An exposed protein surface that mixes oily and charged side chains poses an awkward chemical problem: a binder has to cover the oily ones without stranding the charges away from water. Here that surface belonged to a bacterial gamma-butyrobetaine hydroxylase-like N-terminal domain-containing protein, and the binder was a nanobody.

The target's sequence was: MDPTPVEIRRVEDRELHITWTDGHQSILPNKYLRAHCACAMCVNELTGERVLNPRSIPEDVRAVEISLVGRYAVQIRWSDGHSTGIYPFERLRALCPCDACQKR

The starting nanobody was: QVQLVESGGGLVQAGGSLRLSCAASGRTISNYNMAWFRQAPGKEREFVAAVDWGGRTYYADSVKGRFTISRDNAKNTVFLQMNSLKPEDTAVYYCAAAEALGGSLVFIDLGYWGQGTQVTVSS

Predicted starting complex, target first:
Amino acid sequence: MDPTPVEIRRVEDRELHITWTDGHQSILPNKYLRAHCACAMCVNELTGERVLNPRSIPEDVRAVEISLVGRYAVQIRWSDGHSTGIYPFERLRALCPCDACQKR
Amino acid sequence: QVQLVESGGGLVQAGGSLRLSCAASGRTISNYNMAWFRQAPGKEREFVAAVDWGGRTYYADSVKGRFTISRDNAKNTVFLQMNSLKPEDTAVYYCAAAEALGGSLVFIDLGYWGQGTQVTVSS
């Protein structure tokens, strides 16, 4: 069974902490996560090219609201006004920047 | 509006067993996902076990095969049976509840949390 999130916390307006069912903990900085948005406003649907300029993301961007999408994802409304980002749990785990997850 | 009170903690020798209870009040837990977390001094809180509103159970790798979570909706209570206890299981154990939205297990930011019960496992 693939791990799923058990808890998602916003910490100090800087990052999300995700605790997974396998016991793993992910720390996802806000700007990093915002920069990896895959919605149509951030990525060209036809080419896969990123249209989002990462320099346009405020250093102090924060998740204003986090909501569940079915059994498989969260939607994050960002303080820069971006609200179309849906992050499947599988993607959130793949984005975990820790050494163990990145070496896979 | 859910209040959670943990009980059943204590001091136990390695290899022993304890059964924790989490009594809920204010609302029935039948539509809630329930979980146990623990926190040792100087460490971040970590996930232990969960049981969703449909009765599916989930366990952290460190406790699989040793701990069993269960729920009794009629008694509005959740249990954690802890067997084969090790010194590294020493922690304050917290019960948590979150409304089961769409069947997802996820506790976003804040669910309801108890005050915790101390478990100490001596070698």
């Amino acid at each position: 069974m693939d791990p799923t999130p058990v808890e998602i916390r916003r910490v100090e307006d800087r990052e999300l902490h995700i605790t997974w069912t396998d016991g793993h903990q992910s720390i996802l900085p806000n700007k990093y996560l915002r920069a990896h948005c895959a919605c149509a406003m951030c990525v060209n649907e036809l080419t896969g090219e990123r249209v989002l300029n990462p320099r346009s993301i405020p250093e102090d961007v924060r998740a204003v609201e986090i909501s569940l999408v079915g059994r498989y994802a969260v939607q994050i409304r960002w303080s820069d006004g971006h609200s179309t980002g849906i992050y499947p749990f599988e993607r959130l785990r793949a984005l975990c920047p820790c050494d163990a997850c990145q070496k896979r | 509006q859910v209040q959670l009170v943990e009980s059943g903690g204590g001091l136990v020798q390695a290899g022993g067993s304890l059964r924790l209870s989490c009594a809920a009040s204010g609302r029935t837990i039948s539509n809630y996902n329930m979980a146990w977390f623990r926190q040792a001094p100087g460490k971040e809180r970590e996930f232990v076990a969960a049981v969703d509103w449909g009765g599916r159970t989930y366990y952290a790798d460190s406790v699989k095969g040793r701990f069993t979570i269960s729920r009794d909706n009629a008694k509005n209570t959740v249990f954690l049976q802890m067997n084969s206890l090790k010194p590294e299981d020493t922690a304050v154990y917290y019960c948590a509840a979150a409304e089961a939205l769409g069947g997802s297990l996820v506790f976003i930011d804040l669910g309801y949390w108890g005050q915790g019960t101390q478990v100490t496992v001596s070698s």

All structures were computed, and each mutation's effect was inferred from those models rather than measured. Numbering ran sequentially along each chain, with no antibody scheme.

In the starting model, the nanobody's third binding loop, CDR3, lay along a target strand, forming backbone hydrogen bonds with the target's Val6 and Ile8. Each step mutated the nanobody and was compared with the best design so far, the baseline.

## Step 1: Positions 101 and 107

We began with L101A+F107Y in CDR3. Leu101 rested on the target's Leu68, while Phe107 paired with the strand and lay against its Val6 and Glu7. In silico, affinity declined relative to the baseline. No reliable pose emerged, so the contacts offered no explanation.

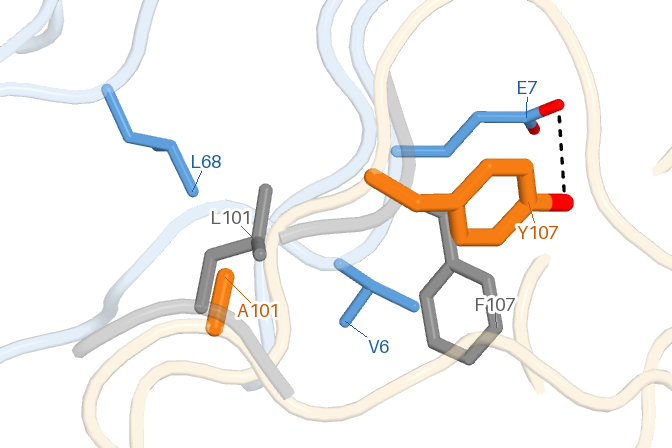
F107Y+L101A near the target's Val6, Glu7 and Leu68, with old side chains gray, new ones orange and target residues blue. The close-ups each come from a single predicted structure, whose polar contacts are dashed; the text goes by what most predictions agree on, which may be fewer bonds.

## Step 2: Positions 108 and 110

Next came I108F+L110D. Ile108 sat on the target's Ile66 and Leu68, and Leu110 had no steady partner. The pair raised predicted affinity and became the baseline.

Phe108 kept those contacts and also reached the target's Ile8, Ser67 and Val74, while Asp110 formed a salt bridge with its Arg10. Elsewhere, the nanobody's Ser104 gained a hydrogen bond to the target's Arg71 backbone. A broad ring on an oily patch and an acid beside an arginine both made chemical sense, though their contributions could not be separated.

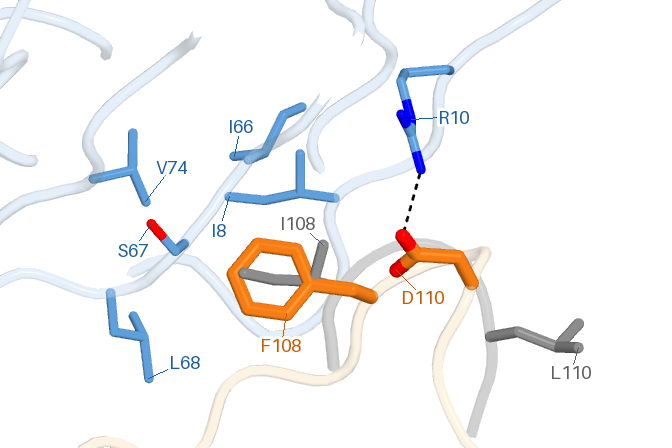
I108F+L110D with the target's Ile8, Arg10, Ile66, Leu68 and Val74.

## Step 3: Along CDR3

In G103F+F107L+D109G+D110E, Gly103 had grazed the target's Arg71, Phe107 and Asp109 had paired with the strand, and both aspartates had bridged to its Arg10. The result was a looser predicted binder.

Phe103 settled against Arg71 and Leu107 against Glu7 and Leu68, but the strand pairing and both salt bridges vanished. The new packing apparently could not replace those polar bonds.

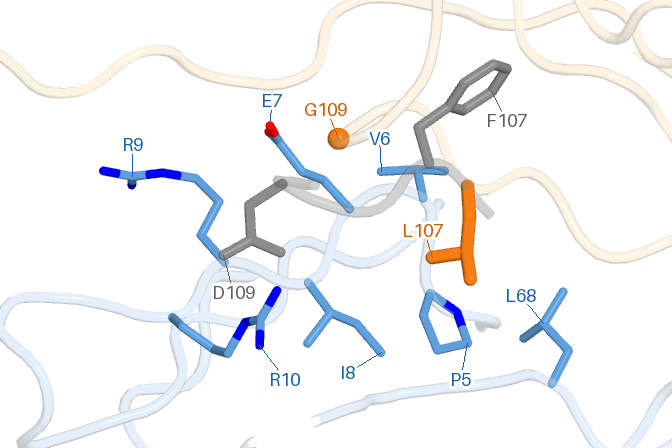
F107L+D109G with the target's Val6, Ile8, Arg10 and Leu68.

## Step 4: CDR1 and CDR3

T28S+L101I+S104A+D110Y changed the uninvolved Thr28, Leu101 at the edge of the target's Leu68, Ser104 bonded to its Arg71 backbone, and Asp110 facing its Arg10. Computed affinity fell far below the baseline. The pose was uncertain, but losing the acid at 110 was a plausible contributor.

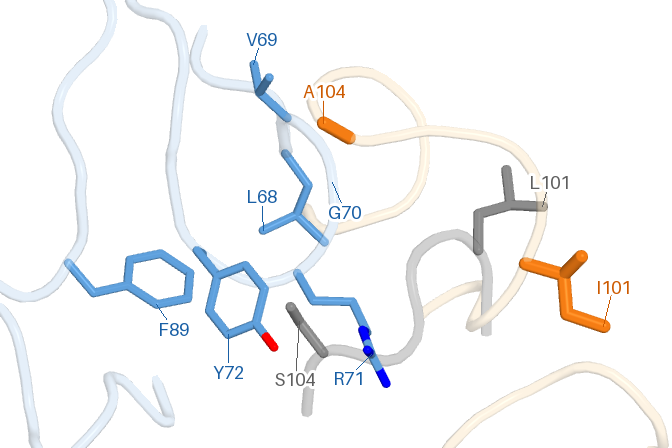
S104A+L101I laid onto the earlier pose, near the target's Leu68 and Arg71.

## Step 5: Positions 103 and 105

G103Y+L105P altered residues that only brushed the target, Gly103 at its Arg71 and Leu105 at its Pro5 and Val6. The pair sharply lowered predicted affinity and left no dependable pose. Exchanging glycine for a ring and introducing a rigid proline may have restricted the loop's shape.

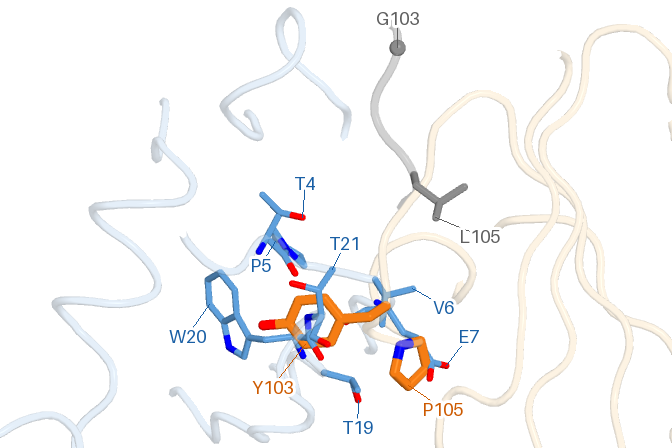
G103Y+L105P laid onto the earlier pose, near the target's Pro5, Val6 and Thr21.

## Step 6: The middle of the loop

S104G+V106I+F108L+D109G involved Ser104 by the target's Arg71, Val106 on its Pro5, Ile8 and Leu68, Phe108 on the oily patch, and Asp109 at Arg10. This yielded a much looser modelled binder, with no convincing placement. Even the conservative hydrophobic swaps might have spoiled a close fit, and a salt bridge was removed too.

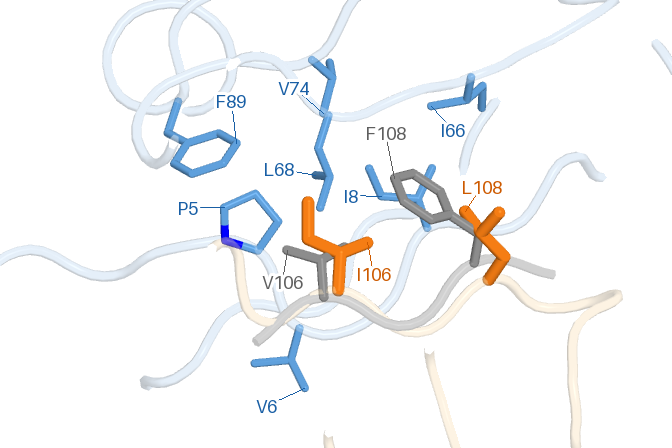
V106I+F108L with the target's Pro5, Ile8, Ile66, Leu68 and Val74.

## Step 7: Both sides of the loop

L101F+G103K+D109V+D110S replaced light contacts with the target's Leu68 and Arg71, plus both acids facing its Arg10. In silico, affinity dropped steeply, and the pose was unresolved. Removing the acids while adding a lysine probably suited this arginine-bearing site poorly.

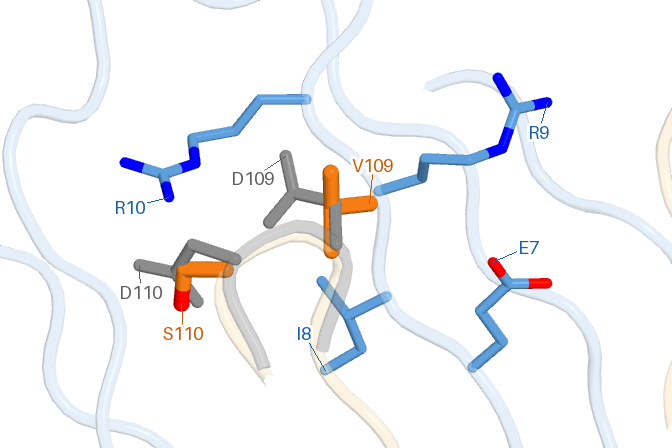
D109V+D110S laid onto the earlier pose, near the target's Arg9 and Arg10.

## Step 8: Positions 104 and 107

S104D+F107R put charges where Ser104 had met the target's Leu68 and Arg71, and Phe107 its Val6. Predicted affinity went far down. The model found no firm pose; placing charges beside oily residues may have cost too much lost hydration.

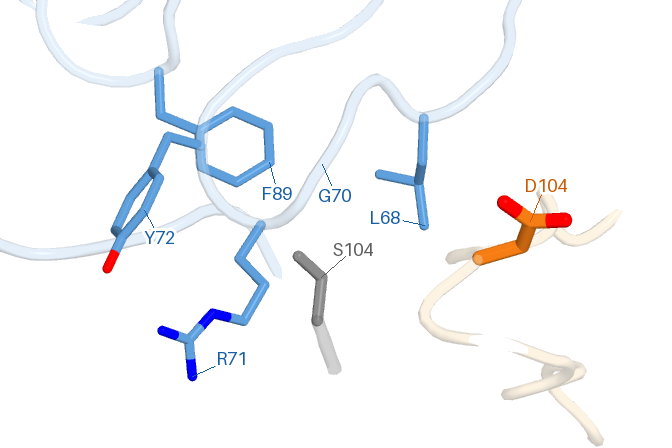
S104D laid onto the earlier pose, near the target's Leu68 and Arg71.

## Step 9: Positions 102, 105 and 107

With G102A+L105G+F107Y, Gly102 had skimmed the target's Arg71, Leu105 its Pro5 and Val6, and Phe107 had paired with the strand. The combination gave a tighter predicted binder and was carried forward.

Tyr107 preserved the backbone bonds and the packing on Val6, Gly105 stayed marginal, and Ala102 had no steady contact. The nanobody's Ser104 actually lost its hold on the target's Leu68 and Arg71, so contacts did not explain the gain. Glycine may have eased the loop's turn. F107Y had also appeared in step 1, so its company evidently mattered.

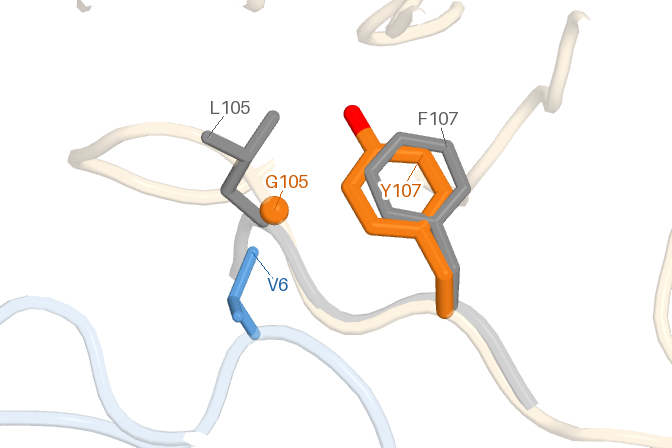
F107Y+L105G beside the target's Val6.

## Step 10: Across CDR3

E99Q+S104Y+F108D+D109L changed Glu99, just touching the target's Leu68, and Ser104, just touching its Val6 and Thr21, along with Phe108 on the patch and Asp109 at Arg10. Computed affinity declined severely, without a credible pose. An acid facing hydrocarbon and a leucine facing arginine probably mismatched both surfaces.

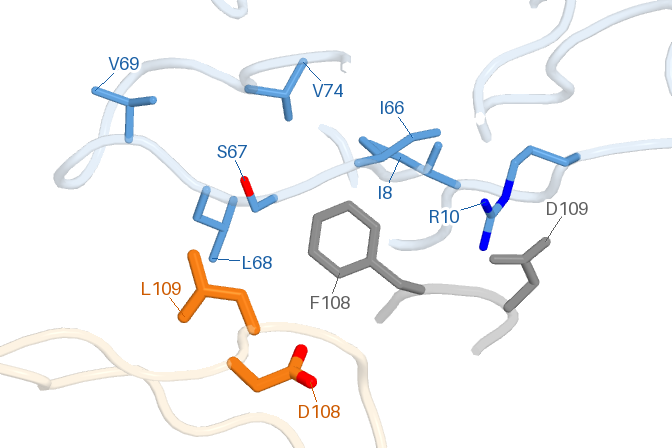
D109L+F108D laid onto the earlier pose, with the target's Arg10, Ile66 and Leu68.

## Step 11: All three loops

In T28S+W53I+L101A+S104Q, Thr28 and Trp53 had lacked steady contacts, Leu101 had leaned on the target's Leu68 and Arg71, and Ser104 had grazed its Val6 and Thr21. These mutations raised predicted affinity and formed the new baseline.

Gln104 now packed against Val6, Ala101 scarcely reached Leu68, and Ser28 and Ile53 stayed clear of the target. Glutamine's longer reach may have helped, but no mutation was isolated. Leucine's bulk at 101 seemed dispensable here.

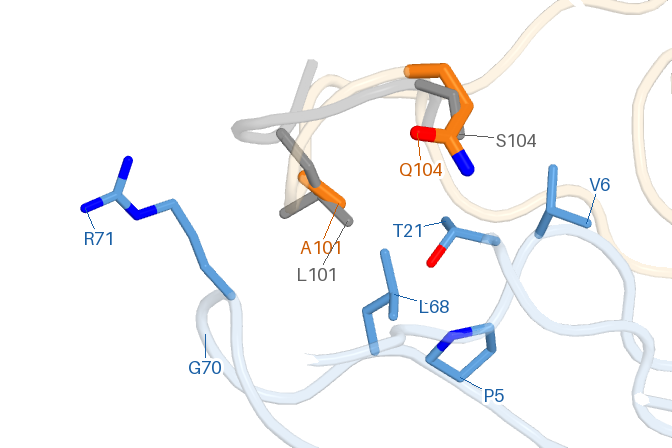
S104Q+L101A with the target's Val6, Thr21, Leu68 and Arg71.

## Step 12: Positions 105 to 108

G105V+V106G+Y107K+F108L rewrote the stretch covering the target's Pro5, Val6, Ile8, Ile66 and Leu68. It produced a far looser predicted binder that could not be placed reliably. Losing the valine at 106 and both rings likely removed much of the hydrophobic fit.

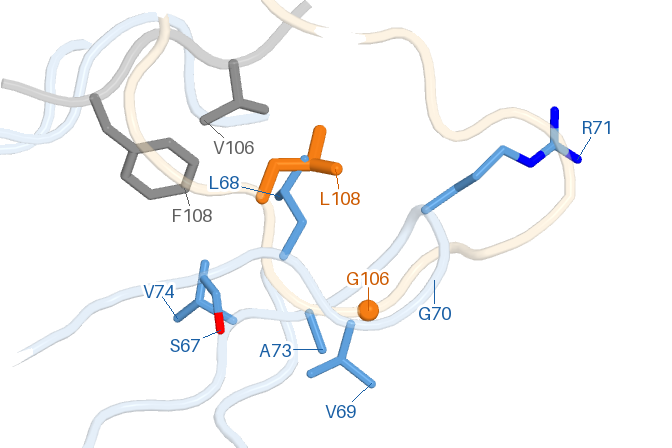
F108L+V106G laid onto the earlier pose, near the target's Leu68 and Val74.

## Step 13: Positions 108 and 109

F108W+D109E enlarged Phe108 on the oily patch and Asp109 at the target's Ile8 and Arg10, keeping each one's chemical class. In silico, affinity fell a long way, and no pose was trustworthy. Size apparently mattered at one or both positions.

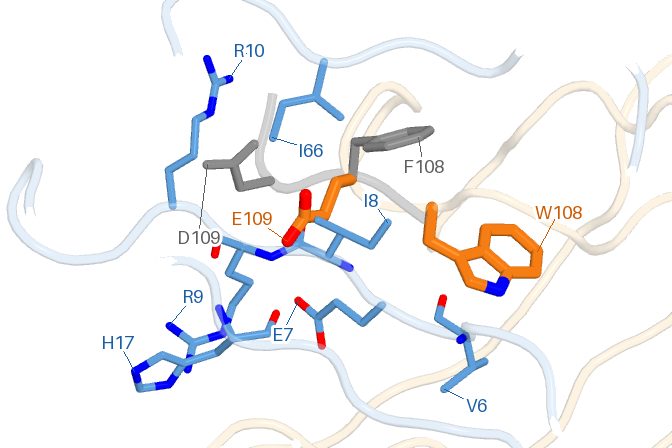
F108W+D109E laid onto the earlier pose, with the target's Ile8, Arg10 and Ile66.

## Step 14: Positions 105 and 107

G105I+Y107F changed Gly105, faintly touching the target's Pro5 and Val6, and Tyr107, paired with the strand and resting on Val6. The pair lowered predicted affinity.

The backbone bonds survived and Ile105 packed on Val6, but Phe107 no longer did, and the nanobody's Gln104 moved from Val6 to Arg71. The isoleucine may have displaced its neighbors.

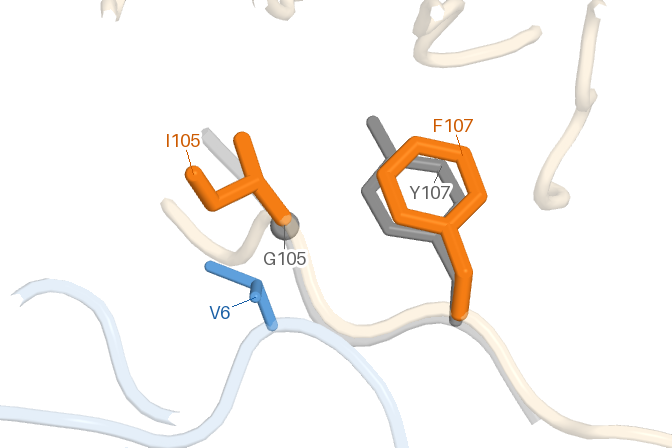
Y107F+G105I beside the target's Val6.

## Step 15: Positions 106 to 109

V106L+Y107E+F108S+D109S replaced the residues that lined the target's strand, covered its Leu68 and engaged its Arg10. The modelled binder was much looser, with an undetermined pose. Polar side chains in place of both rings probably left the oily surface poorly covered.

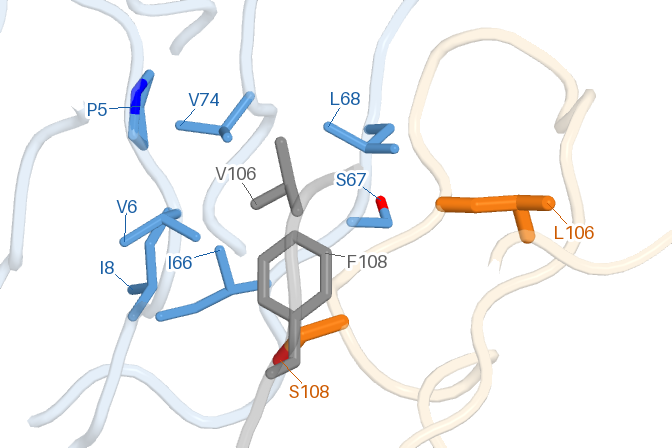
F108S+V106L laid onto the earlier pose, with the target's Ile8, Ile66 and Leu68.

## Step 16: Positions 107 to 110

Y107I+F108L+D109Y+D110T exchanged the rings on the target's Val6 and oily patch, and both acids at its Arg10. Computed affinity sank well below the baseline, again without a secure pose. Staying hydrophobic at 107 and 108 seemed insufficient with nothing left to balance Arg10.

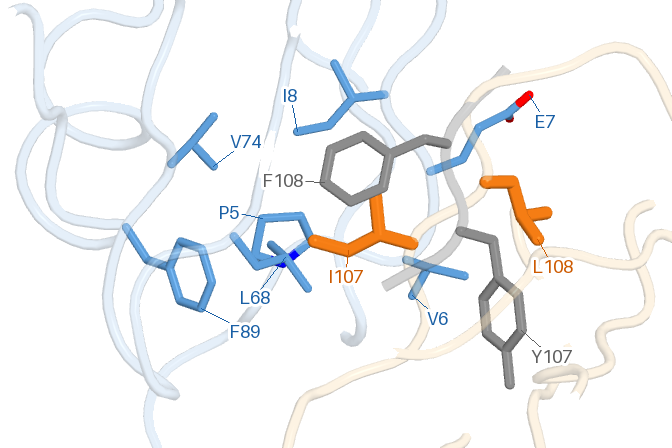
F108L+Y107I with the target's Val6, Ile8, Leu68 and Val74.

## Step 17: Positions 102, 109 and 110

A102Q+D109E+D110Y altered Ala102, which brushed the target's Arg71 and Phe89, and the aspartates at its Arg10. This greatly lowered predicted affinity.

The pose shifted. Glu109 still bridged to Arg10 but lost the hydrogen bonds to the target's backbone, Tyr110 lay on its Glu7, and Gln102 found no steady partner. The nanobody's Arg56 also approached the like-charged Arg71. Aspartate's short reach at 109 may have allowed salt bridge and strand pairing to coexist.

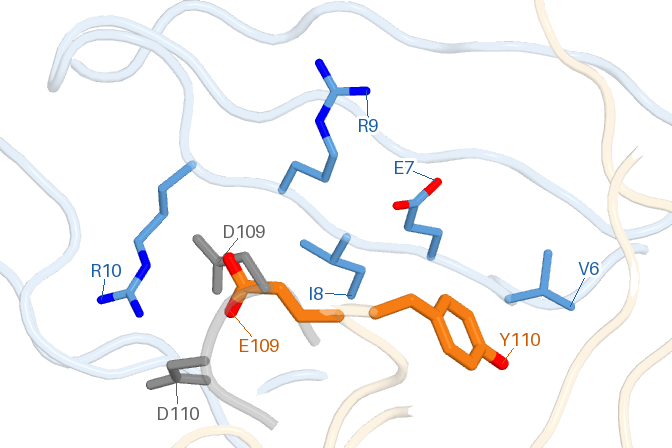
D109E+D110Y with the target's Glu7, Ile8 and Arg10.

## Step 18: Positions 104 and 108 to 110

Q104D+F108P+D109Y+D110G replaced Gln104 on the target's Val6, Phe108 on the patch, and the acids at its Arg10. The outcome was a far looser predicted binder with no settled pose. Proline probably distorted the paired strand, and the charge match was gone.

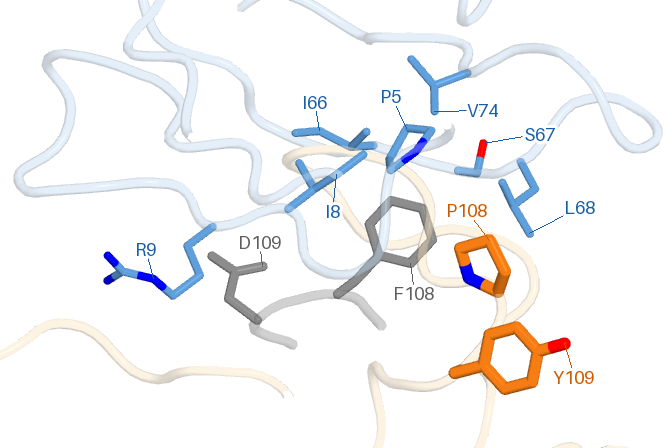
F108P+D109Y laid onto the earlier pose, with the target's Ile8, Arg9, Ile66 and Leu68.

## The design and its lessons

The best design came from step 11 and included the mutations of steps 2 and 9. Its predicted binding was far better than the start's, although the modelled interface was only moderately confident.

Its sequence was: QVQLVESGGGLVQAGGSLRLSCAASGRSISNYNMAWFRQAPGKEREFVAAVDIGGRTYYADSVKGRFTISRDNAKNTVFLQMNSLKPEDTAVYYCAAAEAAAGQGVYFDDGYWGQGTQVTVSS

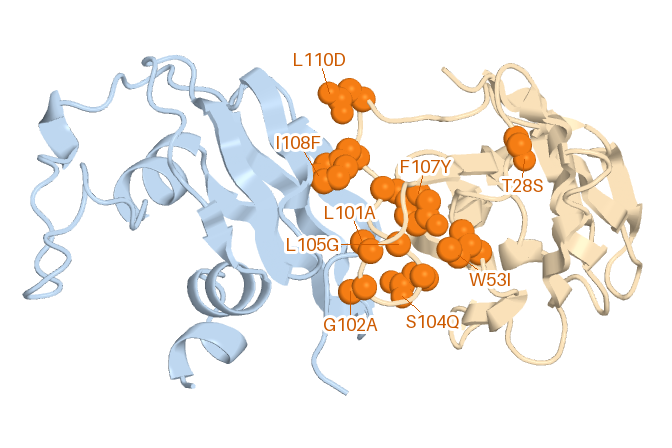
The final complex, target pale blue and nanobody pale orange, with side chains that differ from the start as orange spheres.

The predictions favored a CDR3 whose positions 106 to 110 carried the interface, with 107 and 109 pairing backbone to backbone with the target's strand. They favored valine at 106 against the target's Pro5, Ile8 and Leu68, an aromatic ring at 107 over its Val6, and phenylalanine at 108 across its Ile8, Ile66 and Leu68. Aspartates at 109 and 110 matched its Arg10, and glutamine at 104 with glycine at 105 suited the approach. From the framework, the nanobody's Glu44 and Arg45 paired with the target's Arg9 and Glu7.

Because mutations always came in groups, these preferences remained inferences. The predictions argued against charges at 107 or 108, prolines in this loop, resizing 106 or 108 from valine and phenylalanine, and giving up either aspartate, even for glutamate.